# Mutating a minibinder against a STAS domain

The binder covers a mostly helical surface of its target, a STAS domain-containing protein from unclassified Acidobacteriota. On this surface, hydrophobic side chains lie among small glycine and serine residues, with charged groups nearby. The binder has 81 residues and meets the target with two helices.

Target sequence: MEITSEVRDNIVWIKISGRMVLDGSLFRLHEHVLHELESGMRRFVIDISDVPYLDSSGCGQVISAHTSVKRAKGTLVFLKPAERVRLLWAHTKLAEVLNIFDTLDEARDFIRR

Starting binder sequence: MEEEKEEKEEKEEKLEEEIEEVFGLFEDLVRKYEEEVLRRMESADEEERERLLRLFNEALENRRDFMKEVIEKLIEEAEKN

The predicted pose of the binder on its target:
């Protein structure tokens, strides 16, 4: 799993590539989100278009990142989930809790609310 | 009215069943994340252990807050019916 990020317009833009599974990189998203929260950031856009798969541990990390930001009264959105991930999150009901968008414009509109 | 009461009771039963099902699913996901953090701490050096302990404490708080969020969203959906 590779993770890159930049801060632009007071938003943390994160891109994740590769599988979010039980391996040595499992905690990287949650840790990065906590780091940015500590520096005062409150708005996160996470591009997961290049994430082909998550296992249950990966889903747990997604839940933890989402919840950490919400506790800090911030907003975190997921952008462009691949079809396999989209179906997983629909079947597990994560899609009803997570903020998920297919386009950058929709994500940007949600964050500015 | 007796029909209206039966509809209300049926909606409540369906909501309770959905809450129980979704609660169990999400609790399992969150627990697996927490358990992996703990497992990593067993083999971590002192620096990594301190980092993982912070992550674990955050995950514990997240479990409670996420479950409350799930319930709130399920209730909101039911009220829109």

All structures and binding effects described here are computed, and none is an experimental measurement. Every mutation is in the binder, and each candidate is built from the best design so far and compared with it.

## Lys32Phe/Glu69Asn/Lys73Ser

Does Lys32Phe/Glu69Asn/Lys73Ser tend to improve or spoil predicted binding? It spoils it badly, and the starting design stays.

Lys32, on the binder's first helix, originally rests against target Ser56. On the second helix, Glu69 forms a hydrogen bond with target His66 and a salt bridge with target Lys70, while Lys73 touches target Val97. The candidate cannot be placed reliably on the target, so its new contacts are unknown, and no single mutation can be blamed.

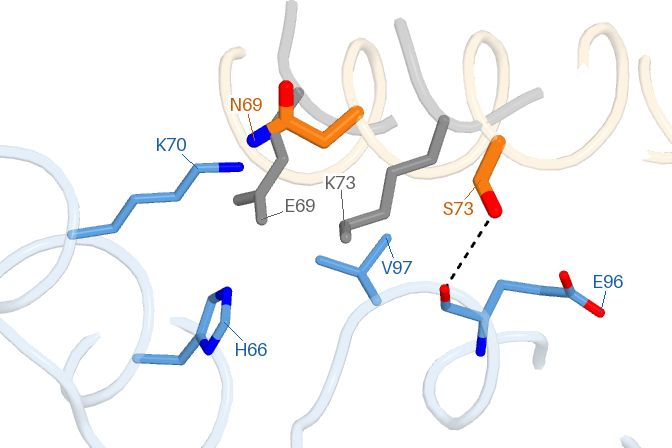
Glu69Asn and Lys73Ser near target His66, Lys70, Glu96 and Val97, with old side chains gray, new ones orange and target residues blue. In every panel, a dashed line is a polar contact in that particular model; only those that persist from model to model count as bonds in the text.

## Leu29Tyr/Tyr33Gln/Arg51Glu

Would ordering Leu29Tyr/Tyr33Gln/Arg51Glu give a better binder? No, the prediction is a worse one, so these mutations are dropped.

Tyr29 keeps the leucine's contacts with target Ser56, Cys59 and Ile63. Tyr33 spans a patch including target Phe27, His30 and Gly60, whereas Gln33 reaches only target Leu26. Arg51Glu replaces a salt bridge to target Glu31 with two neighboring negative charges. Both the lost ring and the repulsion could contribute.

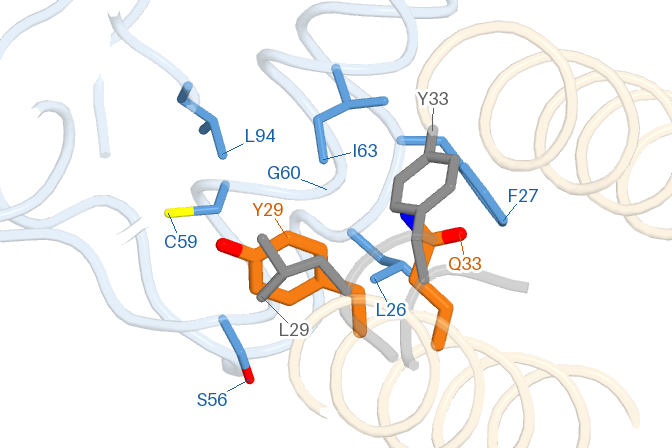
Tyr33Gln and Leu29Tyr with target Leu26, Phe27, Ser56, Cys59, Gly60 and Ile63.

## Arg54Phe/Asn62Tyr/Asp65Tyr

What does Arg54Phe/Asn62Tyr/Asp65Tyr do to binding? It greatly weakens predicted binding and is set aside.

Aromatic rings replace three polar residues on the second helix. Arg54 and Asp65 form salt bridges with target Glu38 and Arg71, respectively, and Asn62 hydrogen-bonds to target Ser68, Arg71 and the Ser64 backbone. Bulky, uncharged rings probably suit this network poorly, although there is no trustworthy model of the new complex to confirm it.

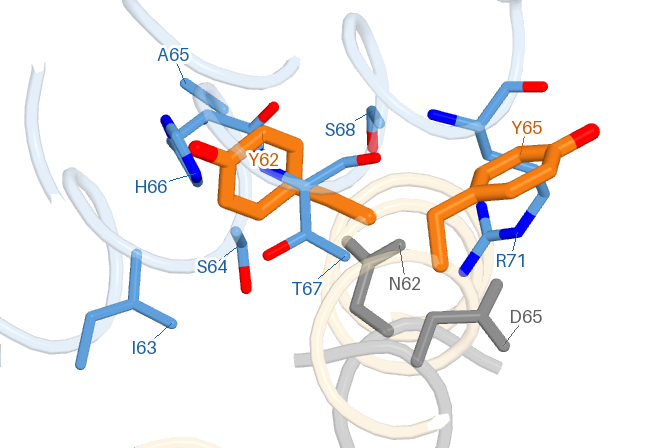
Asn62Tyr and Asp65Tyr, laid onto the earlier design's pose, near target Ser64, Thr67, Ser68 and Arg71.

## Glu69Phe

Would Glu69Phe bind any differently from the best design so far? Yes, it is predicted to bind more weakly, so Glu69 stays.

The ring still lies against target Lys70, but it loses the salt bridge there, the hydrogen bond to target His66 and the contact with target Val97. This spot appears to favor a side chain that can pair with lysine's positive charge.

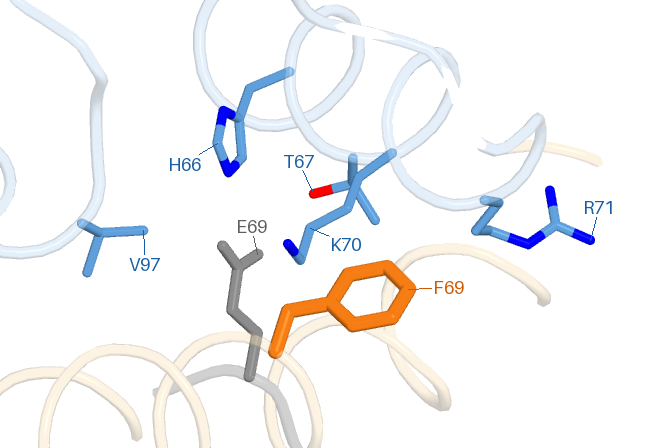
Glu69Phe among target His66, Thr67, Lys70, Arg71 and Val97.

## Glu36Gln

Is Glu36Gln expected to improve or spoil binding? It seems to do neither, and Glu36 is kept.

At this first-helix position, both side chains lie against target Leu22, Leu26 and Phe27. Glutamine has nearly the shape of glutamate without its charge, which suggests that the charge matters little beside these hydrophobic residues.

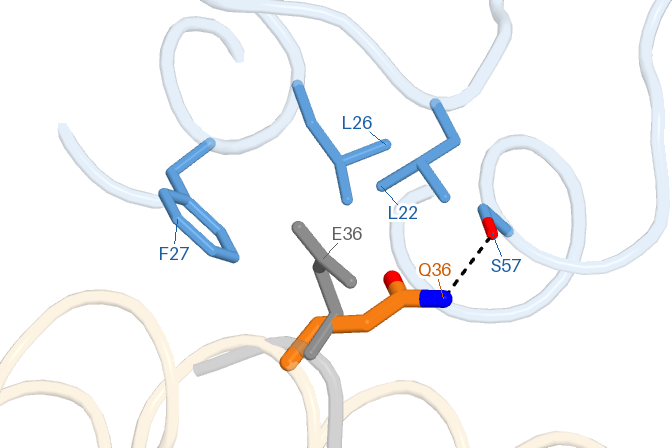
Glu36Gln beside target Leu22, Leu26, Phe27 and Ser57.

## Asn62Ser

Would choosing Asn62Ser give a better binder? No, it is modelled as a worse one, and Asn62 remains.

Serine touches target Ser64 and hydrogen-bonds to target Thr67, but gives up the bonds to target Ser68, Arg71 and the Ser64 backbone. Asparagine's amide reaches farther and has separate donor and acceptor groups, so it can probably link partners that a short hydroxyl cannot.

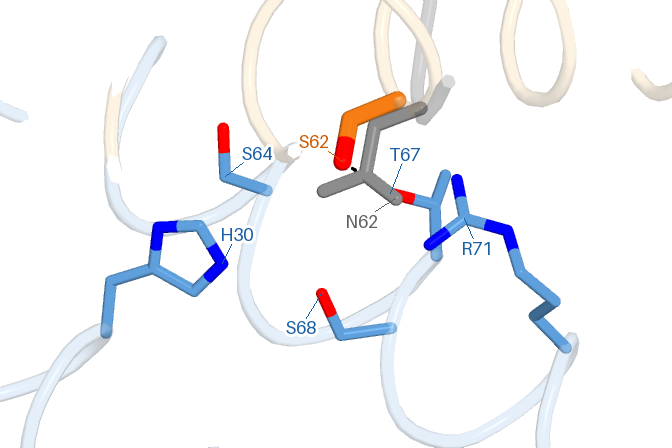
Asn62Ser with target His30, Ser64, Thr67, Ser68 and Arg71.

## Arg63Phe

What effect does Arg63Phe have on binding? It strengthens predicted binding, and this candidate becomes the best design so far.

Arg63, on the second helix, has no lasting contact with the target. Phenylalanine settles against target Gly60 and Ile63. Because glycine has no side chain, it leaves room on a helix surface, and the ring plausibly fills that room with nonpolar bulk. Nearby, binder Asp28 gains a hydrogen bond to target Ser56, while binder Phe26 loses touch with target Lys93 and Leu94.

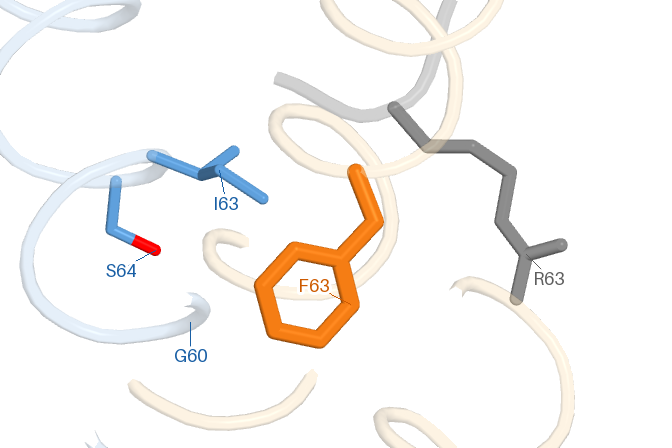
Arg63Phe next to target Gly60, Ile63 and Ser64.

## Asp28Glu

Would Asp28Glu change how tightly the binder holds the target? No, predicted binding is essentially the same, so the mutation is not adopted here.

The longer side chain keeps the hydrogen bond from the first helix to target Ser56 and also leans against that residue. Binder Lys32 gains a salt bridge with target Asp55. These added contacts bring no clear benefit, so a new contact alone is weak evidence of improvement.

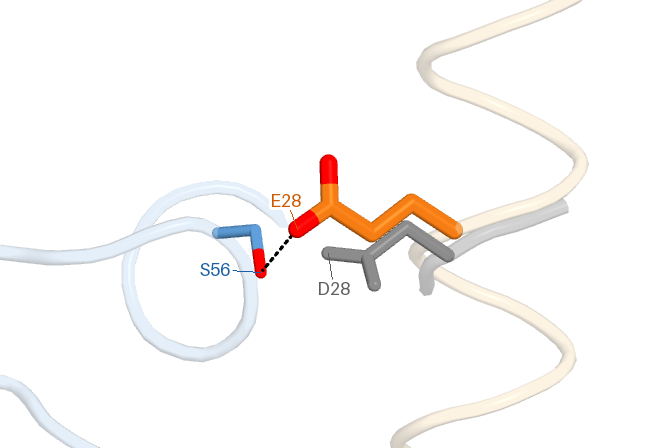
Asp28Glu beside target Ser56.

## Phe66Tyr

Does Phe66Tyr tend to help or harm binding? It is predicted to harm it, and Phe66 stays.

From the second helix, Phe66 nestles among target Ile63, His66, Leu94, Val97 and Leu98. Tyrosine adds a hydrogen bond to the backbone of target Thr92 but loses contact with target His66 and Leu98. Accommodating the hydroxyl in this largely hydrophobic site may cost more than the new bond returns.

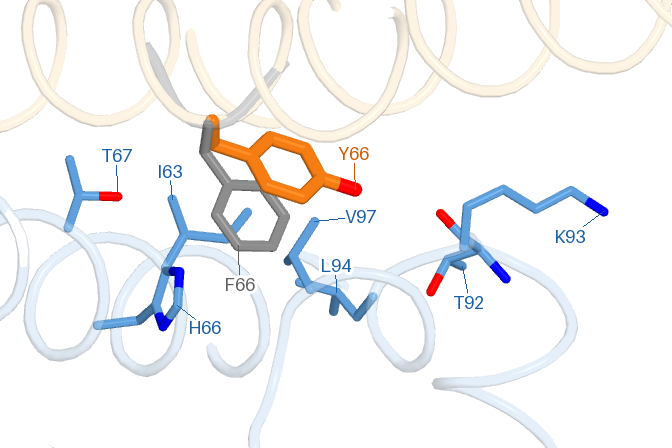
Phe66Tyr among target Ile63, His66, Thr92, Leu94 and Val97.

## Tyr33Val

Would ordering Tyr33Val yield a better binder than the best design so far? No, a worse one is predicted, so Tyr33 is retained.

In the best design so far, the tyrosine covers target Leu26, Phe27 and Gly60 and hydrogen-bonds to the backbone of target Gln61. Valine reaches only target Phe27. Hydrophobic character without reach seems insufficient, which also fits the earlier setback with the candidate containing Gln33.

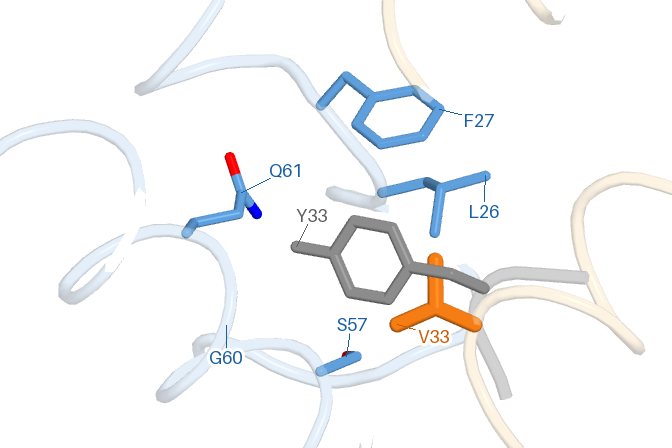
Tyr33Val with target Leu26, Phe27, Ser57, Gly60 and Gln61.

## Glu36Thr/Phe56Leu/Glu61Pro

What does Glu36Thr/Phe56Leu/Glu61Pro do to binding? It weakens computed binding, and none of the three is kept.

Thr36 preserves the contacts with target Leu22 and Leu26. Binder residue 56 only grazes target Phe27 in either form, and Pro61 loses the glutamate's faint contact with target Arg71. These small changes do not explain the result. Proline may disturb the second helix because it lacks a backbone amide hydrogen, but its effect is not isolated.

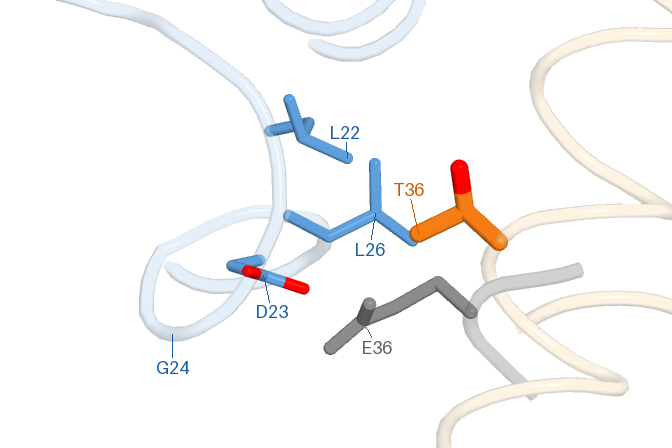
Glu36Thr near target Leu22, Asp23, Gly24 and Leu26.

## Val22Asp

Would Val22Asp leave the binder holding the target any differently? Yes, far more weakly in the prediction, so Val22 stays.

Valine, on the first helix, sits against target Lys93, whereas aspartate only brushes target Thr92 and Lys93. Despite the opposite charges, no salt bridge appears. The valine probably meets the nonpolar stem of the lysine, where a carboxylate would shed water without gaining a partner.

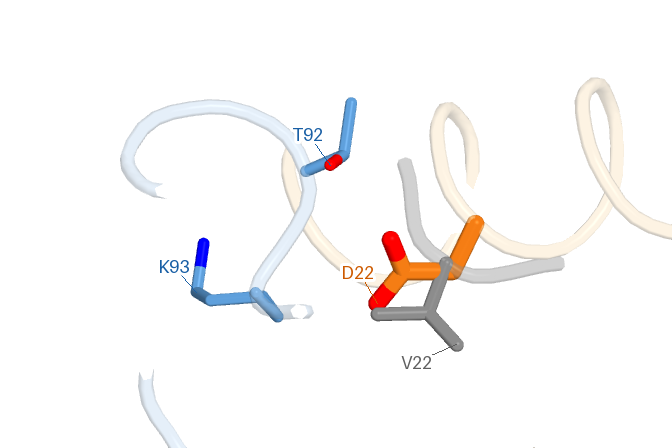
Val22Asp beside target Thr92 and Lys93.

## Leu25Phe

Is Leu25Phe likely to improve or spoil binding? It improves predicted binding and joins Arg63Phe in the best design so far.

From the first helix, leucine scarcely reaches target Ser56, Thr92 and Leu94. Phenylalanine makes steady contact with these and with target Cys59. The larger ring appears to fill the space between a target helix and the region around target Leu94, outweighing the loss of binder Asp28's hydrogen bond to target Ser56.

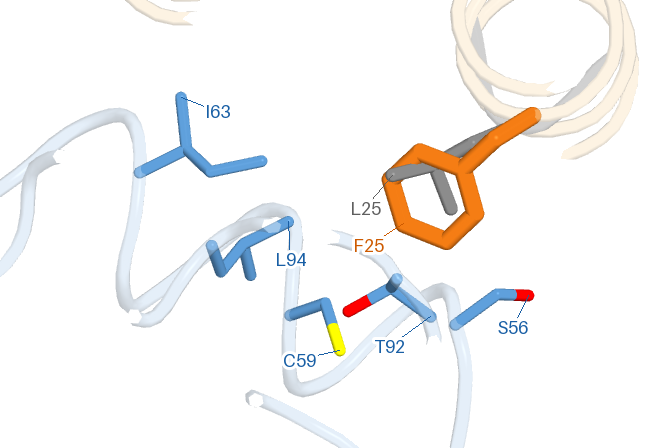
Leu25Phe among target Ser56, Cys59, Ile63, Thr92 and Leu94.

## Asp28Glu/Leu29Ile/Glu58Leu

Would choosing Asp28Glu/Leu29Ile/Glu58Leu give a better binder? Yes, a better one is predicted, and all three mutations are carried forward.

Glu28 restores the hydrogen bond to target Ser56, and Ile29 touches that serine where leucine touches target Gly60. On the second helix, Leu58 gives up a hydrogen bond to target Ser68 but keeps contact with target His30 and Leu34, which may suit a nonpolar side chain. Binder Lys32 again gains a salt bridge with target Asp55. Asp28Glu alone makes little difference in an earlier design, but its surroundings have since changed, so the credit belongs to the group.

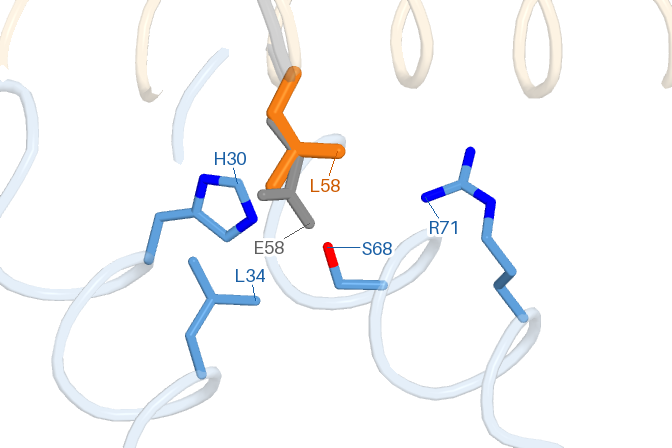
Glu58Leu with target His30, Leu34, Ser68 and Arg71.

## Phe26Asn

How does Phe26Asn affect binding? Predicted binding holds steady, and Phe26 is left in place.

This first-helix ring touches target Ile63, while asparagine makes no consistent contact. The ring may be dispensable because binder Phe63 and Phe66 also cover that isoleucine.

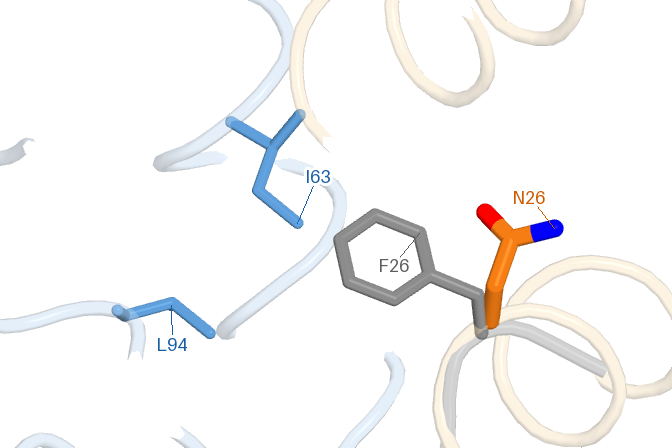
Phe26Asn near target Ile63 and Leu94.

## Glu21Ile/Glu61Ser/Val70Thr

Would Glu21Ile/Glu61Ser/Val70Thr bind any differently from the best design so far? No, modelled binding is about the same, so the set is not adopted.

Ile21 makes a new contact from the first helix to target His91. On the second helix, Ser61 hydrogen-bonds to target Arg71, which the glutamate only skims. Thr70 keeps the valine's contact with target Lys93 but loses the one with target Val97. The gains and losses may cancel, or each may simply be small.

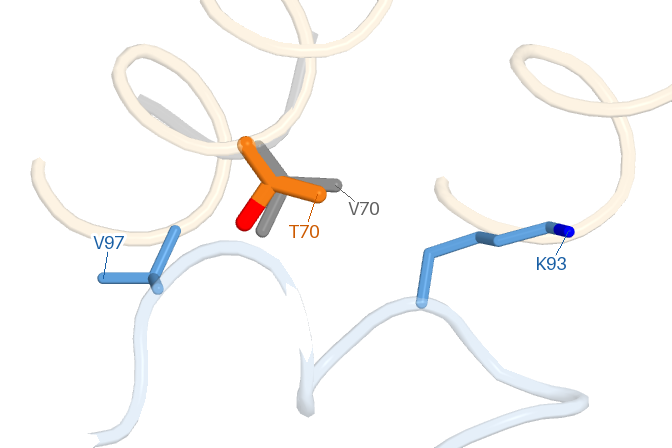
Val70Thr beside target Lys93 and Val97.

## The final design and what this target wants

The overall best design carries Leu25Phe/Asp28Glu/Leu29Ile/Glu58Leu/Arg63Phe and is predicted to bind far better than the starting design.

Final binder sequence: MEEEKEEKEEKEEKLEEEIEEVFGFFEEIVRKYEEEVLRRMESADEEERERLLRLFNLALENFRDFMKEVIEKLIEEAEKN

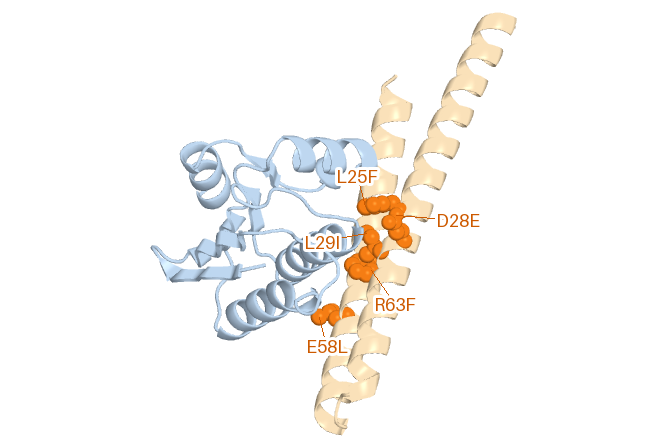
The whole final complex, with the target pale blue, the binder pale orange and the side chains that differ from the start as orange spheres.

The predictions favor aromatic rings over the target's small and hydrophobic residues. Binder Phe63 covers target Gly60 and Ile63, and binder Phe25 reaches target Cys59 and Leu94. Each improves predicted binding as a single mutation. Binder position 66 prefers phenylalanine to tyrosine, and position 33 prefers tyrosine's reach to valine's compact shape. At binder position 22, nonpolar valine suits target Lys93 far better than aspartate does.

Around this core, the predictions favor matched polar groups: binder Asn62 for the hydrogen bonds around target Ser68 and Arg71, and binder Glu69 for target Lys70. Binder Glu28, Ile29 and Leu58 are favored as a set, while positions 26 and 36 tolerate asparagine and glutamine, respectively.

The changes to avoid, according to the predictions, are a negative charge at binder position 22, shorter side chains at 33 or 62, an added hydroxyl at 66, and rings in place of the second helix's polar contacts. A helix proline and a negative charge facing target Glu31 are also suspect, though each appears only alongside other mutations.